User: Which surface does this nanobody cover on its target, a GIY-YIG domain-containing protein from Bacteroidota?
Target sequence: MEYVVYILYSRRFDKTYVGCTSSIISRFHSHNTYATKGWTVRYRPWEVIHIAFFDTKPEALSKEKWFKTGAGRRHKDTLVQAFLKSN
Starting nanobody: QVQLQESGGGLVQAGGSLRLSCAVSGSDFGKFVLGWYRQAPGKQREFVASIFRGSIIEYRDSVKGRFTISRDNAKNTVYLQMNSLKPEDTAVYYCNAFRFFIDGGLSLQMYWGQGTQVTVSS

Computed backbone of the complex, before any changes:
């Protein structure tokens, strides 16, 4: 399980962002694989509300893509609500 | 300047139990994804378990039901309770902490402990 799909939430703007990292196990500095500087700056502050681990990059990318479907967006909404109730 | 120190490893008979601890020094303990990885001789380091915010917990399939990860925020410590140990669990166990930080882009900040040996005899 070397790859992480993560969900960021901006409480201030009610925005989510879904991203995927490179390998966690090897030496790493994740270079920006998500939104441009302007987009992430515009909606600060961000909190990590969800992570999931995968063995391969294709599995992680498939999950990232899934969060952009109708079913995935509905699931993402439930994760936001759970985060807000606990935090 | 986050430092991780594992303890609790040792020799145990198959079927036995051990509890590993990892003390995390430095700031921002609550912001880290905390985890355990292991490496047997001649093999790649592999994921064992992770915990984030106390409720986002993942396990390697081969340890589900036998291992439990937990954290104590007051002591800045993460634990791995290992039950029903098998010879194939023999490895050096490493504590890991990583966090995201978002400053113009996403990056990860990651730390590893030095490891603690777990040996399970048959």

Reply: It covers a largely hydrophobic face of the target's strands, including Tyr6, Val48, Ile51 and Phe53, and the nearby loop carrying Ile24, Ile25 and Phe28. All three CDRs and some framework residues take part. Numbering runs sequentially along each chain, not by an antibody scheme. Every structure and binding effect here is computed rather than measured. Each variant is compared with the template, the best design so far.

User: What does R53N+I56S do in CDR2?

Reply: It underperforms in silico. The template's Arg53 hydrogen-bonds to the backbone of target Val48 and rests against target Phe83, while its Ile56 meets target His50. Shorter, polar replacements may not reach those partners, but the variant's pose is uncertain and neither swap is isolated.

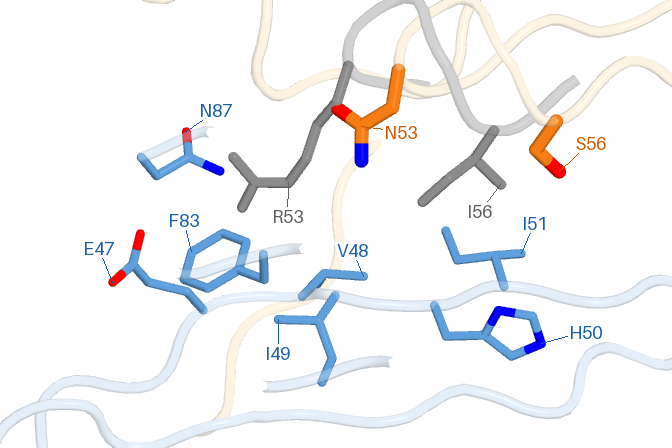
R53N+I56S near target Val48, His50 and Phe83, with old side chains gray, new ones orange and target residues blue. These views use one predicted model apiece and draw its polar contacts as dashes; the discussion ignores those that don't recur across predictions.

User: And D103I in CDR3?

Reply: Predicted affinity is about unchanged. Binder Asp103 has no stable partner, so removing its charge plausibly costs little, though the isoleucine variant cannot be placed reliably.

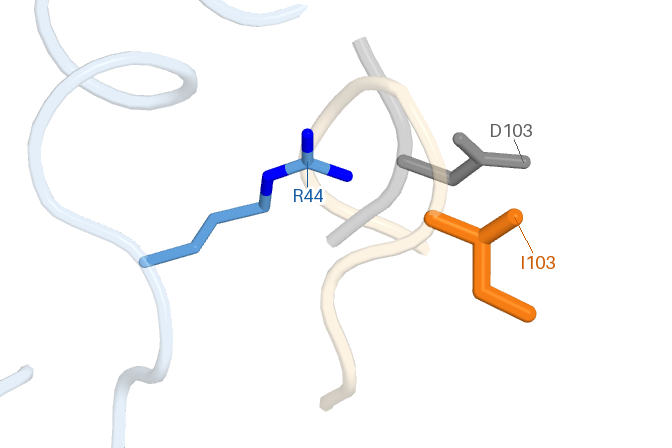
D103I with target Arg44.

User: How does D103S+L108N fare?

Reply: The pair is expected to hurt. Binder Asp103 makes no lasting contact, and binder Leu108 only grazes target Ile24 and Ser30. With no dependable pose for the variant, these contacts explain little, and either swap could be responsible.

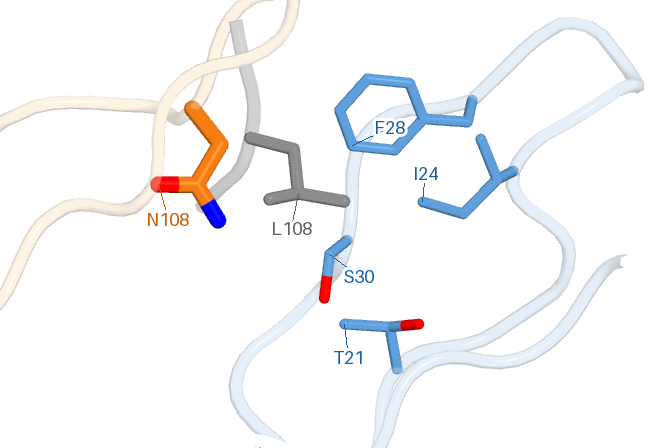
L108N, laid onto the template's pose, near target Thr21, Ile24, Phe28 and Ser30.

User: What about G104H, in the same loop?

Reply: It is computed to be neutral. The binder's glycine just brushes target Arg44, and histidine finds no consistent partner, so the added ring seems to stay outside the interface.

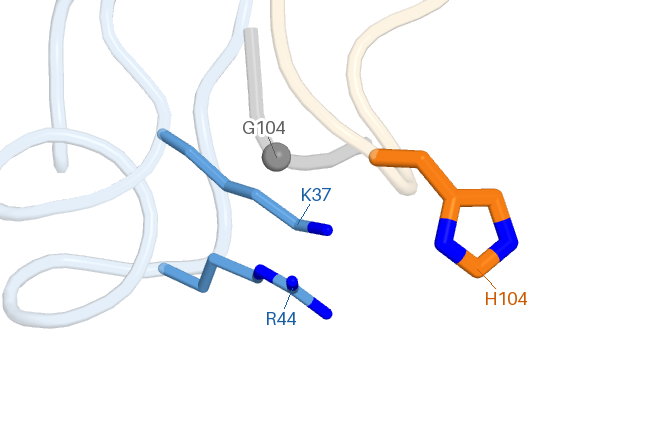
G104H with target Lys37 and Arg44.

User: And D103Q?

Reply: It performs on a par with the template in silico. Neither aspartate nor glutamine holds on to the target, suggesting that this binder position contributes little.

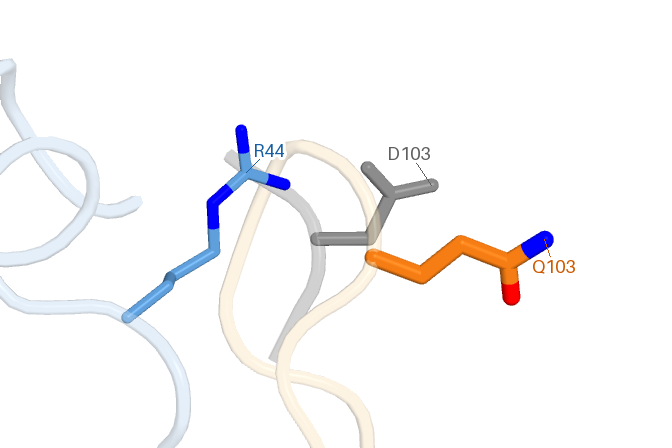
D103Q beside target Arg44.

User: What happens with R53F?

Reply: R53F is expected to reduce affinity. Phenylalanine could in principle lie against target Phe83, but its side chain cannot donate arginine's hydrogen bond to the backbone of target Val48. That is a plausible cost, although the new pose is unresolved.

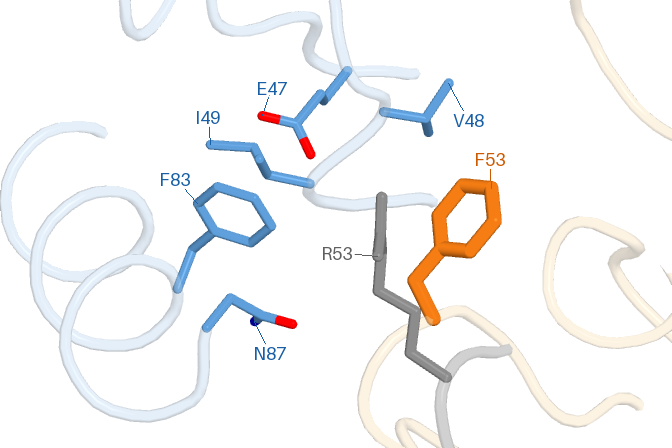
R53F, laid onto the template's pose, near target Val48 and Phe83.

User: What does V33W do in CDR1?

Reply: It is computed to be unfavorable. Binder Val33 sits against target Ile51, where a bulky indole may not fit. Crowding is only an inference, since no reliable pose emerges.

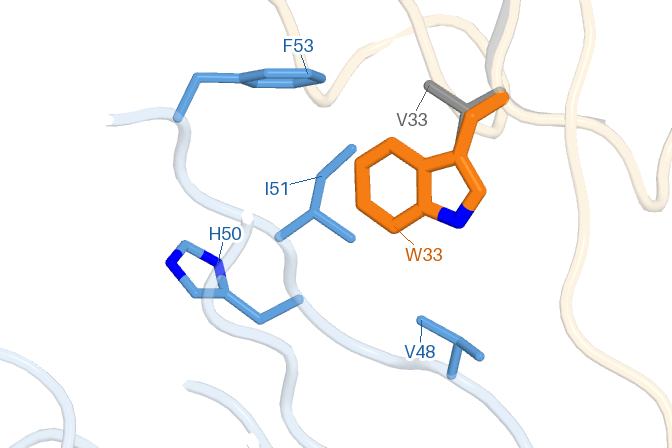
V33W, laid onto the template's pose, near target Ile51 and Phe53.

User: And S50H in CDR2?

Reply: Little change in affinity is expected. Histidine touches target Phe53 just as serine does. Binder Phe47 loses that ring while binder Phe100 gains target Val4, perhaps an even trade. The template stays.

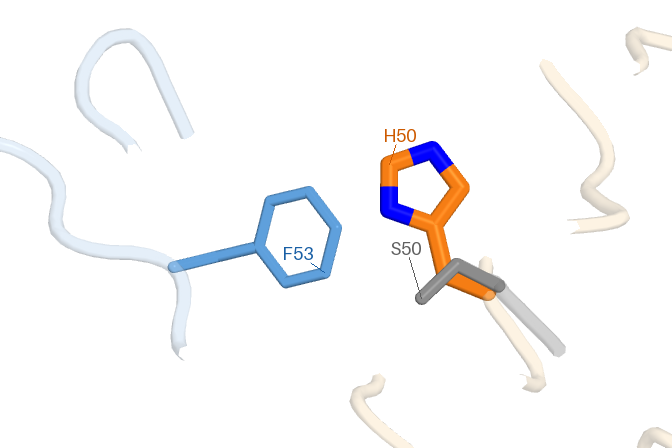
S50H beside target Phe53.

User: How about S50D+L106Y?

Reply: This variant underperforms in silico. In the template, Ser50 meets target Phe53, and Leu106 in CDR3 lies against target Tyr6 and Tyr34. A carboxylate may be poorly accommodated beside the first ring, or tyrosine may crowd the other two. The variant has no trustworthy pose, and the effects cannot be separated.

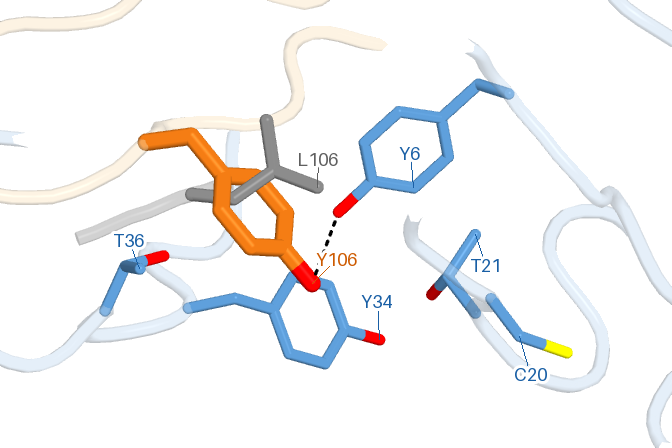
L106Y near target Tyr6, Thr21 and Tyr34.

User: What is the effect of F98H in CDR3?

Reply: The swap is expected to hurt. Binder Phe98 nestles against target Ile24 and Phe53. Histidine keeps a ring but is smaller and more polar, probably a poorer match for these oily neighbors. Its own placement is uncertain.

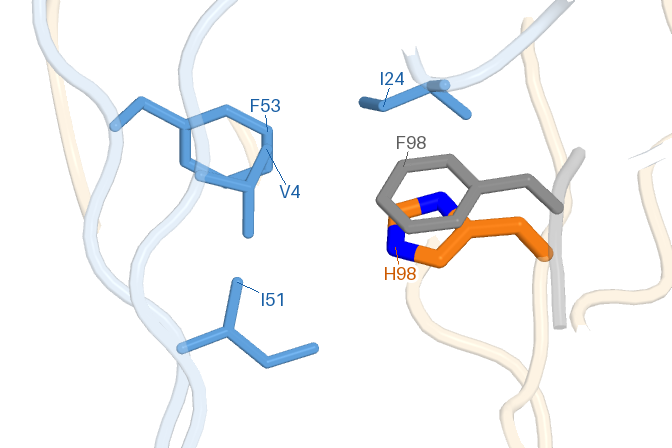
F98H among target Val4, Ile24, Ile51 and Phe53.

User: And E58Y in CDR2?

Reply: E58Y outperforms the template in silico and replaces it. Glutamate touches only target Phe53. Tyrosine keeps that contact, adds target Ala52 and hydrogen-bonds to the backbone of target Ile51, while binder Val33 also reaches target Phe53. A neutral side chain that both packs and hydrogen-bonds seems to suit this strand.

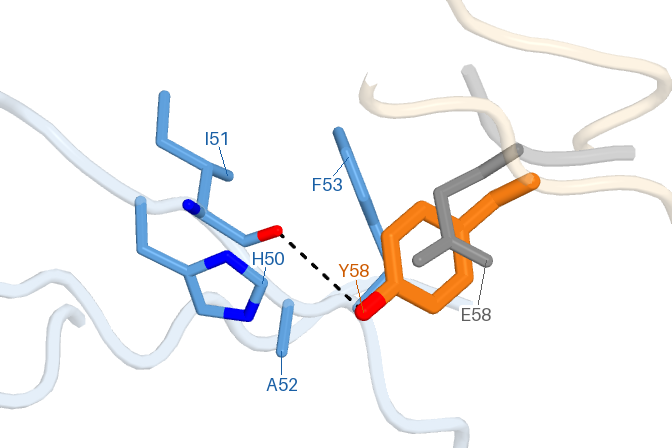
E58Y along target His50, Ile51, Ala52 and Phe53.

User: What does Y58R do from there?

Reply: It is computed to be unfavorable. Arginine forms a salt bridge with target Glu2 and still touches target Phe53, but gives up the Ala52 contact and the Ile51 backbone bond. Binder Val33 and Phe47 both lose target Phe53, and Phe47 also loses target Met1. The ion pair apparently fails to repay these losses.

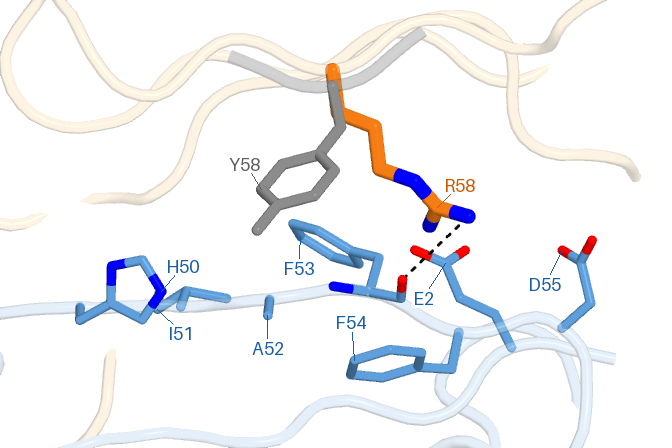
Y58R near target Glu2, Ile51, Ala52 and Phe53.

User: And Y58Q+M110R, in CDR2 and CDR3?

Reply: This pair is expected to enhance affinity greatly, and becomes the template. Binder Gln58 retains the packing with target Ala52 and Phe53, and bonds to the backbone of Phe53 instead of Ile51. Binder Arg110 trades methionine's contact with target Ile24 for a salt bridge to target Glu2 and a hydrogen bond to target Ser23, keeping the main-chain bond with target Ser30.

In the binder's framework, Tyr37 now touches and hydrogen-bonds to target Glu2, Arg60 pairs with target Asp55, and Phe47 leaves target Met1. This polar network plausibly explains the gain, but neither swap can be credited alone.

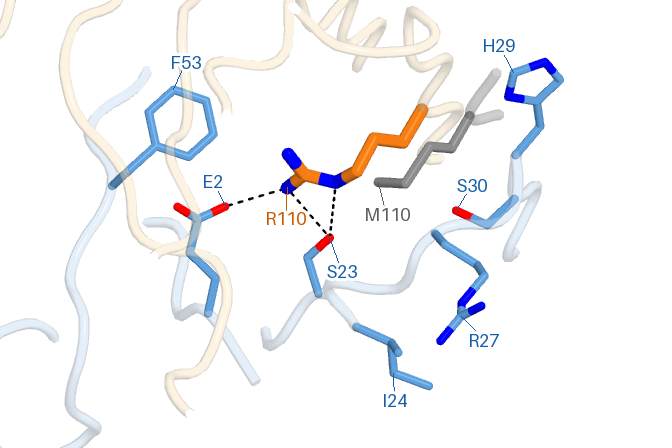
M110R near target Glu2, Ser23, Ile24 and Ser30.

User: How does F100L fare in CDR3?

Reply: It is expected to help, and is carried forward. Leucine keeps phenylalanine's contacts with target Tyr6 and Ile51 but drops Val48. Binder Leu108 gains target Thr21, and framework Trp112 gains target Phe28. The smaller hydrophobic side chain may let the loop settle more closely.

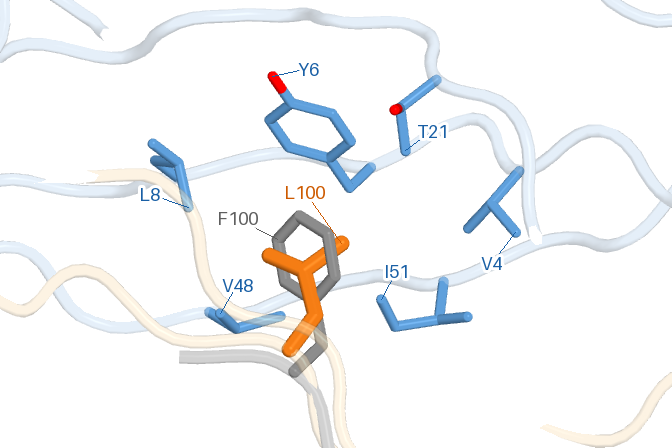
F100L near target Tyr6, Thr21, Val48 and Ile51.

User: What about R110P?

Reply: R110P is expected to reduce affinity. Binder Arg110 bonds to target Glu2, Ser23 and the Ser30 backbone and lies against Ile25, whereas proline only skims Ser23 and Ile25. Having neither a charge nor a backbone NH, proline is probably unable to sustain that network. The binder shifts, its Tyr37 loses the bond to target Glu2, and its Glu46 approaches the like-charged target Asp55.

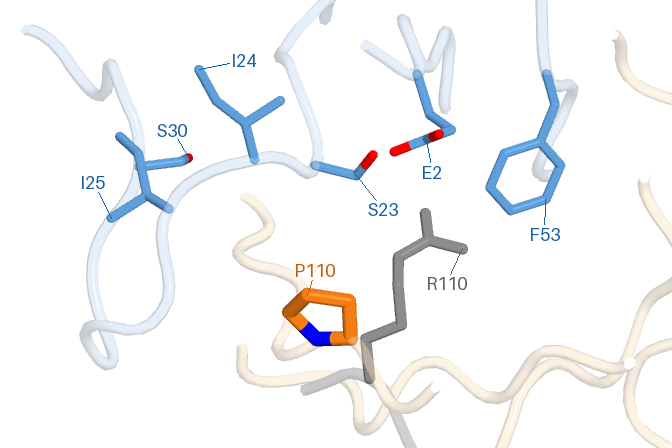
R110P near target Glu2, Ser23, Ile25 and Ser30.

User: And V33M?

Reply: It underperforms in silico. Methionine touches target Ile51 and Phe53, as valine does. Binder Phe52 gains target Ile51, but binder Leu100 loses it and binder Ser50 loses target Phe53. As with tryptophan, extra size may disturb a snug site.

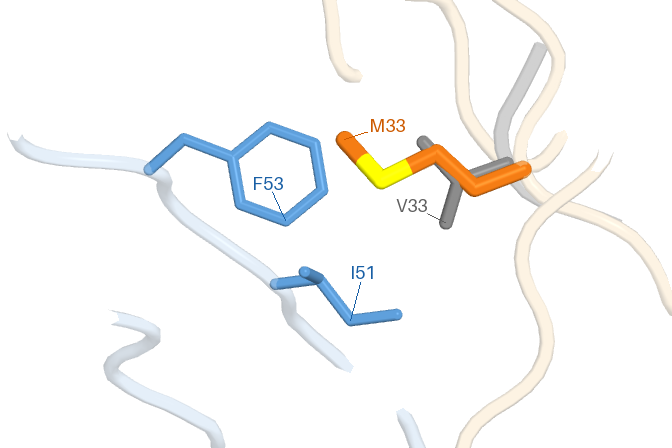
V33M beside target Ile51 and Phe53.

User: What does F98I do?

Reply: It is computed to be unfavorable. In this template, Phe98 spans target Val4, Ile51 and Phe53, while isoleucine reaches only Phe53. The pose moves, forming some new contacts but separating binder Tyr37 from target Ile25 and binder Leu100 from target Tyr6. Together with F98H, this suggests that the site needs a broad, nonpolar ring.

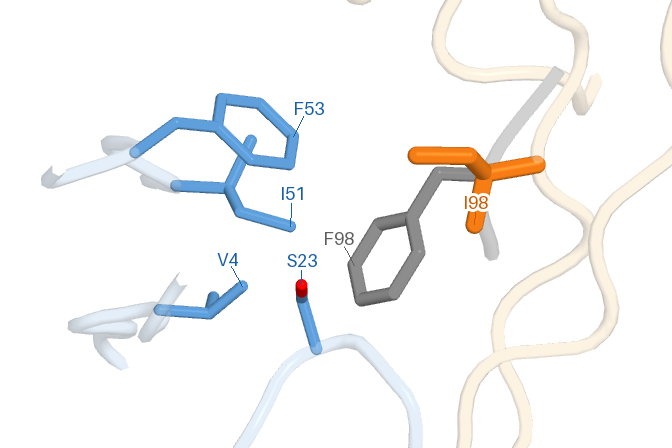
F98I near target Val4, Ile51 and Phe53.

User: And Y111H in CDR3?

Reply: It is expected to hurt severely. Binder Tyr111 lies against target His29, and the histidine variant yields no credible pose. That contact alone does not readily explain so large a drop.

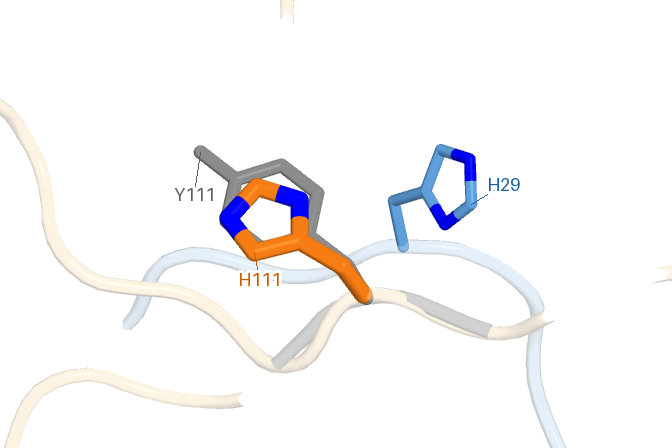
Y111H, laid onto the template's pose, beside target His29.

User: How about Y111N?

Reply: A large reduction in affinity is expected. Asparagine keeps no stable contact where tyrosine meets target His29, and the binder shifts. Its Phe98 loses target Val4 and Ile51, its Tyr37 loses target Ile25, and its Glu46 nears target Asp55. Both replacements suggest that the tyrosine helps hold the whole binder in position.

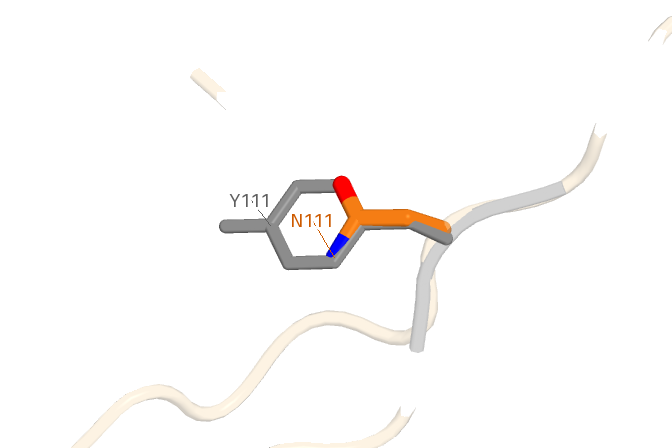
Y111N with the old binder laid onto the new pose, where no target residue is close enough to be drawn.

User: Which design comes out best overall?

Reply: The one carrying E58Q+F100L+M110R relative to the start. It outperforms the starting nanobody by a wide margin in silico, and its interface is predicted with confidence.
Final sequence: QVQLQESGGGLVQAGGSLRLSCAVSGSDFGKFVLGWYRQAPGKQREFVASIFRGSIIQYRDSVKGRFTISRDNAKNTVYLQMNSLKPEDTAVYYCNAFRLFIDGGLSLQRYWGQGTQVTVSS

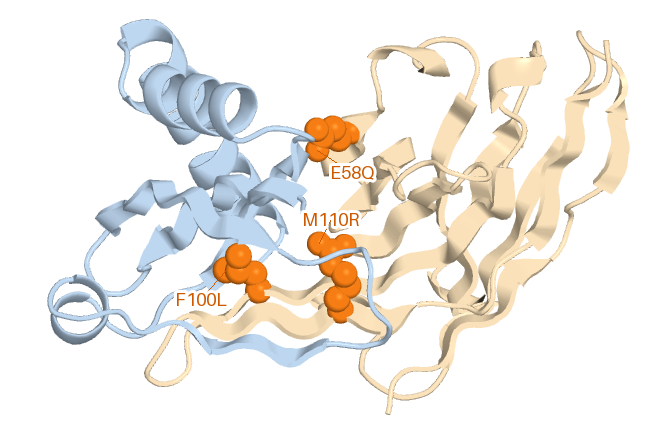
The whole final complex, with the target pale blue, the binder pale orange and side chains that differ from the start as orange spheres.

User: So what does this target want from a binder?

Reply: The predictions favor a closely fitted hydrophobic center over target Val4, Tyr6, Ile51 and Phe53. On the binder, that means a compact valine at 33, phenylalanine at 98, and leucine rather than phenylalanine at 100.

Around that center, they favor Arg53 bonding to the backbone of target Val48, and a neutral hydrogen-bonding residue at binder position 58, best as glutamine combined with Arg110. That arginine and binder Tyr37 engage target Glu2, while CDR3 pairs its backbone with target Ser30, Asn32 and Tyr34. Binder Tyr111, against target His29, looks especially important to keep.

The modelled results argue against extra bulk at binder position 33, phenylalanine at 53, arginine at 58, histidine or isoleucine at 98, proline at 110 and smaller polar residues at 111. Single swaps at 103 and 104, and histidine at 50, offer no expected gain.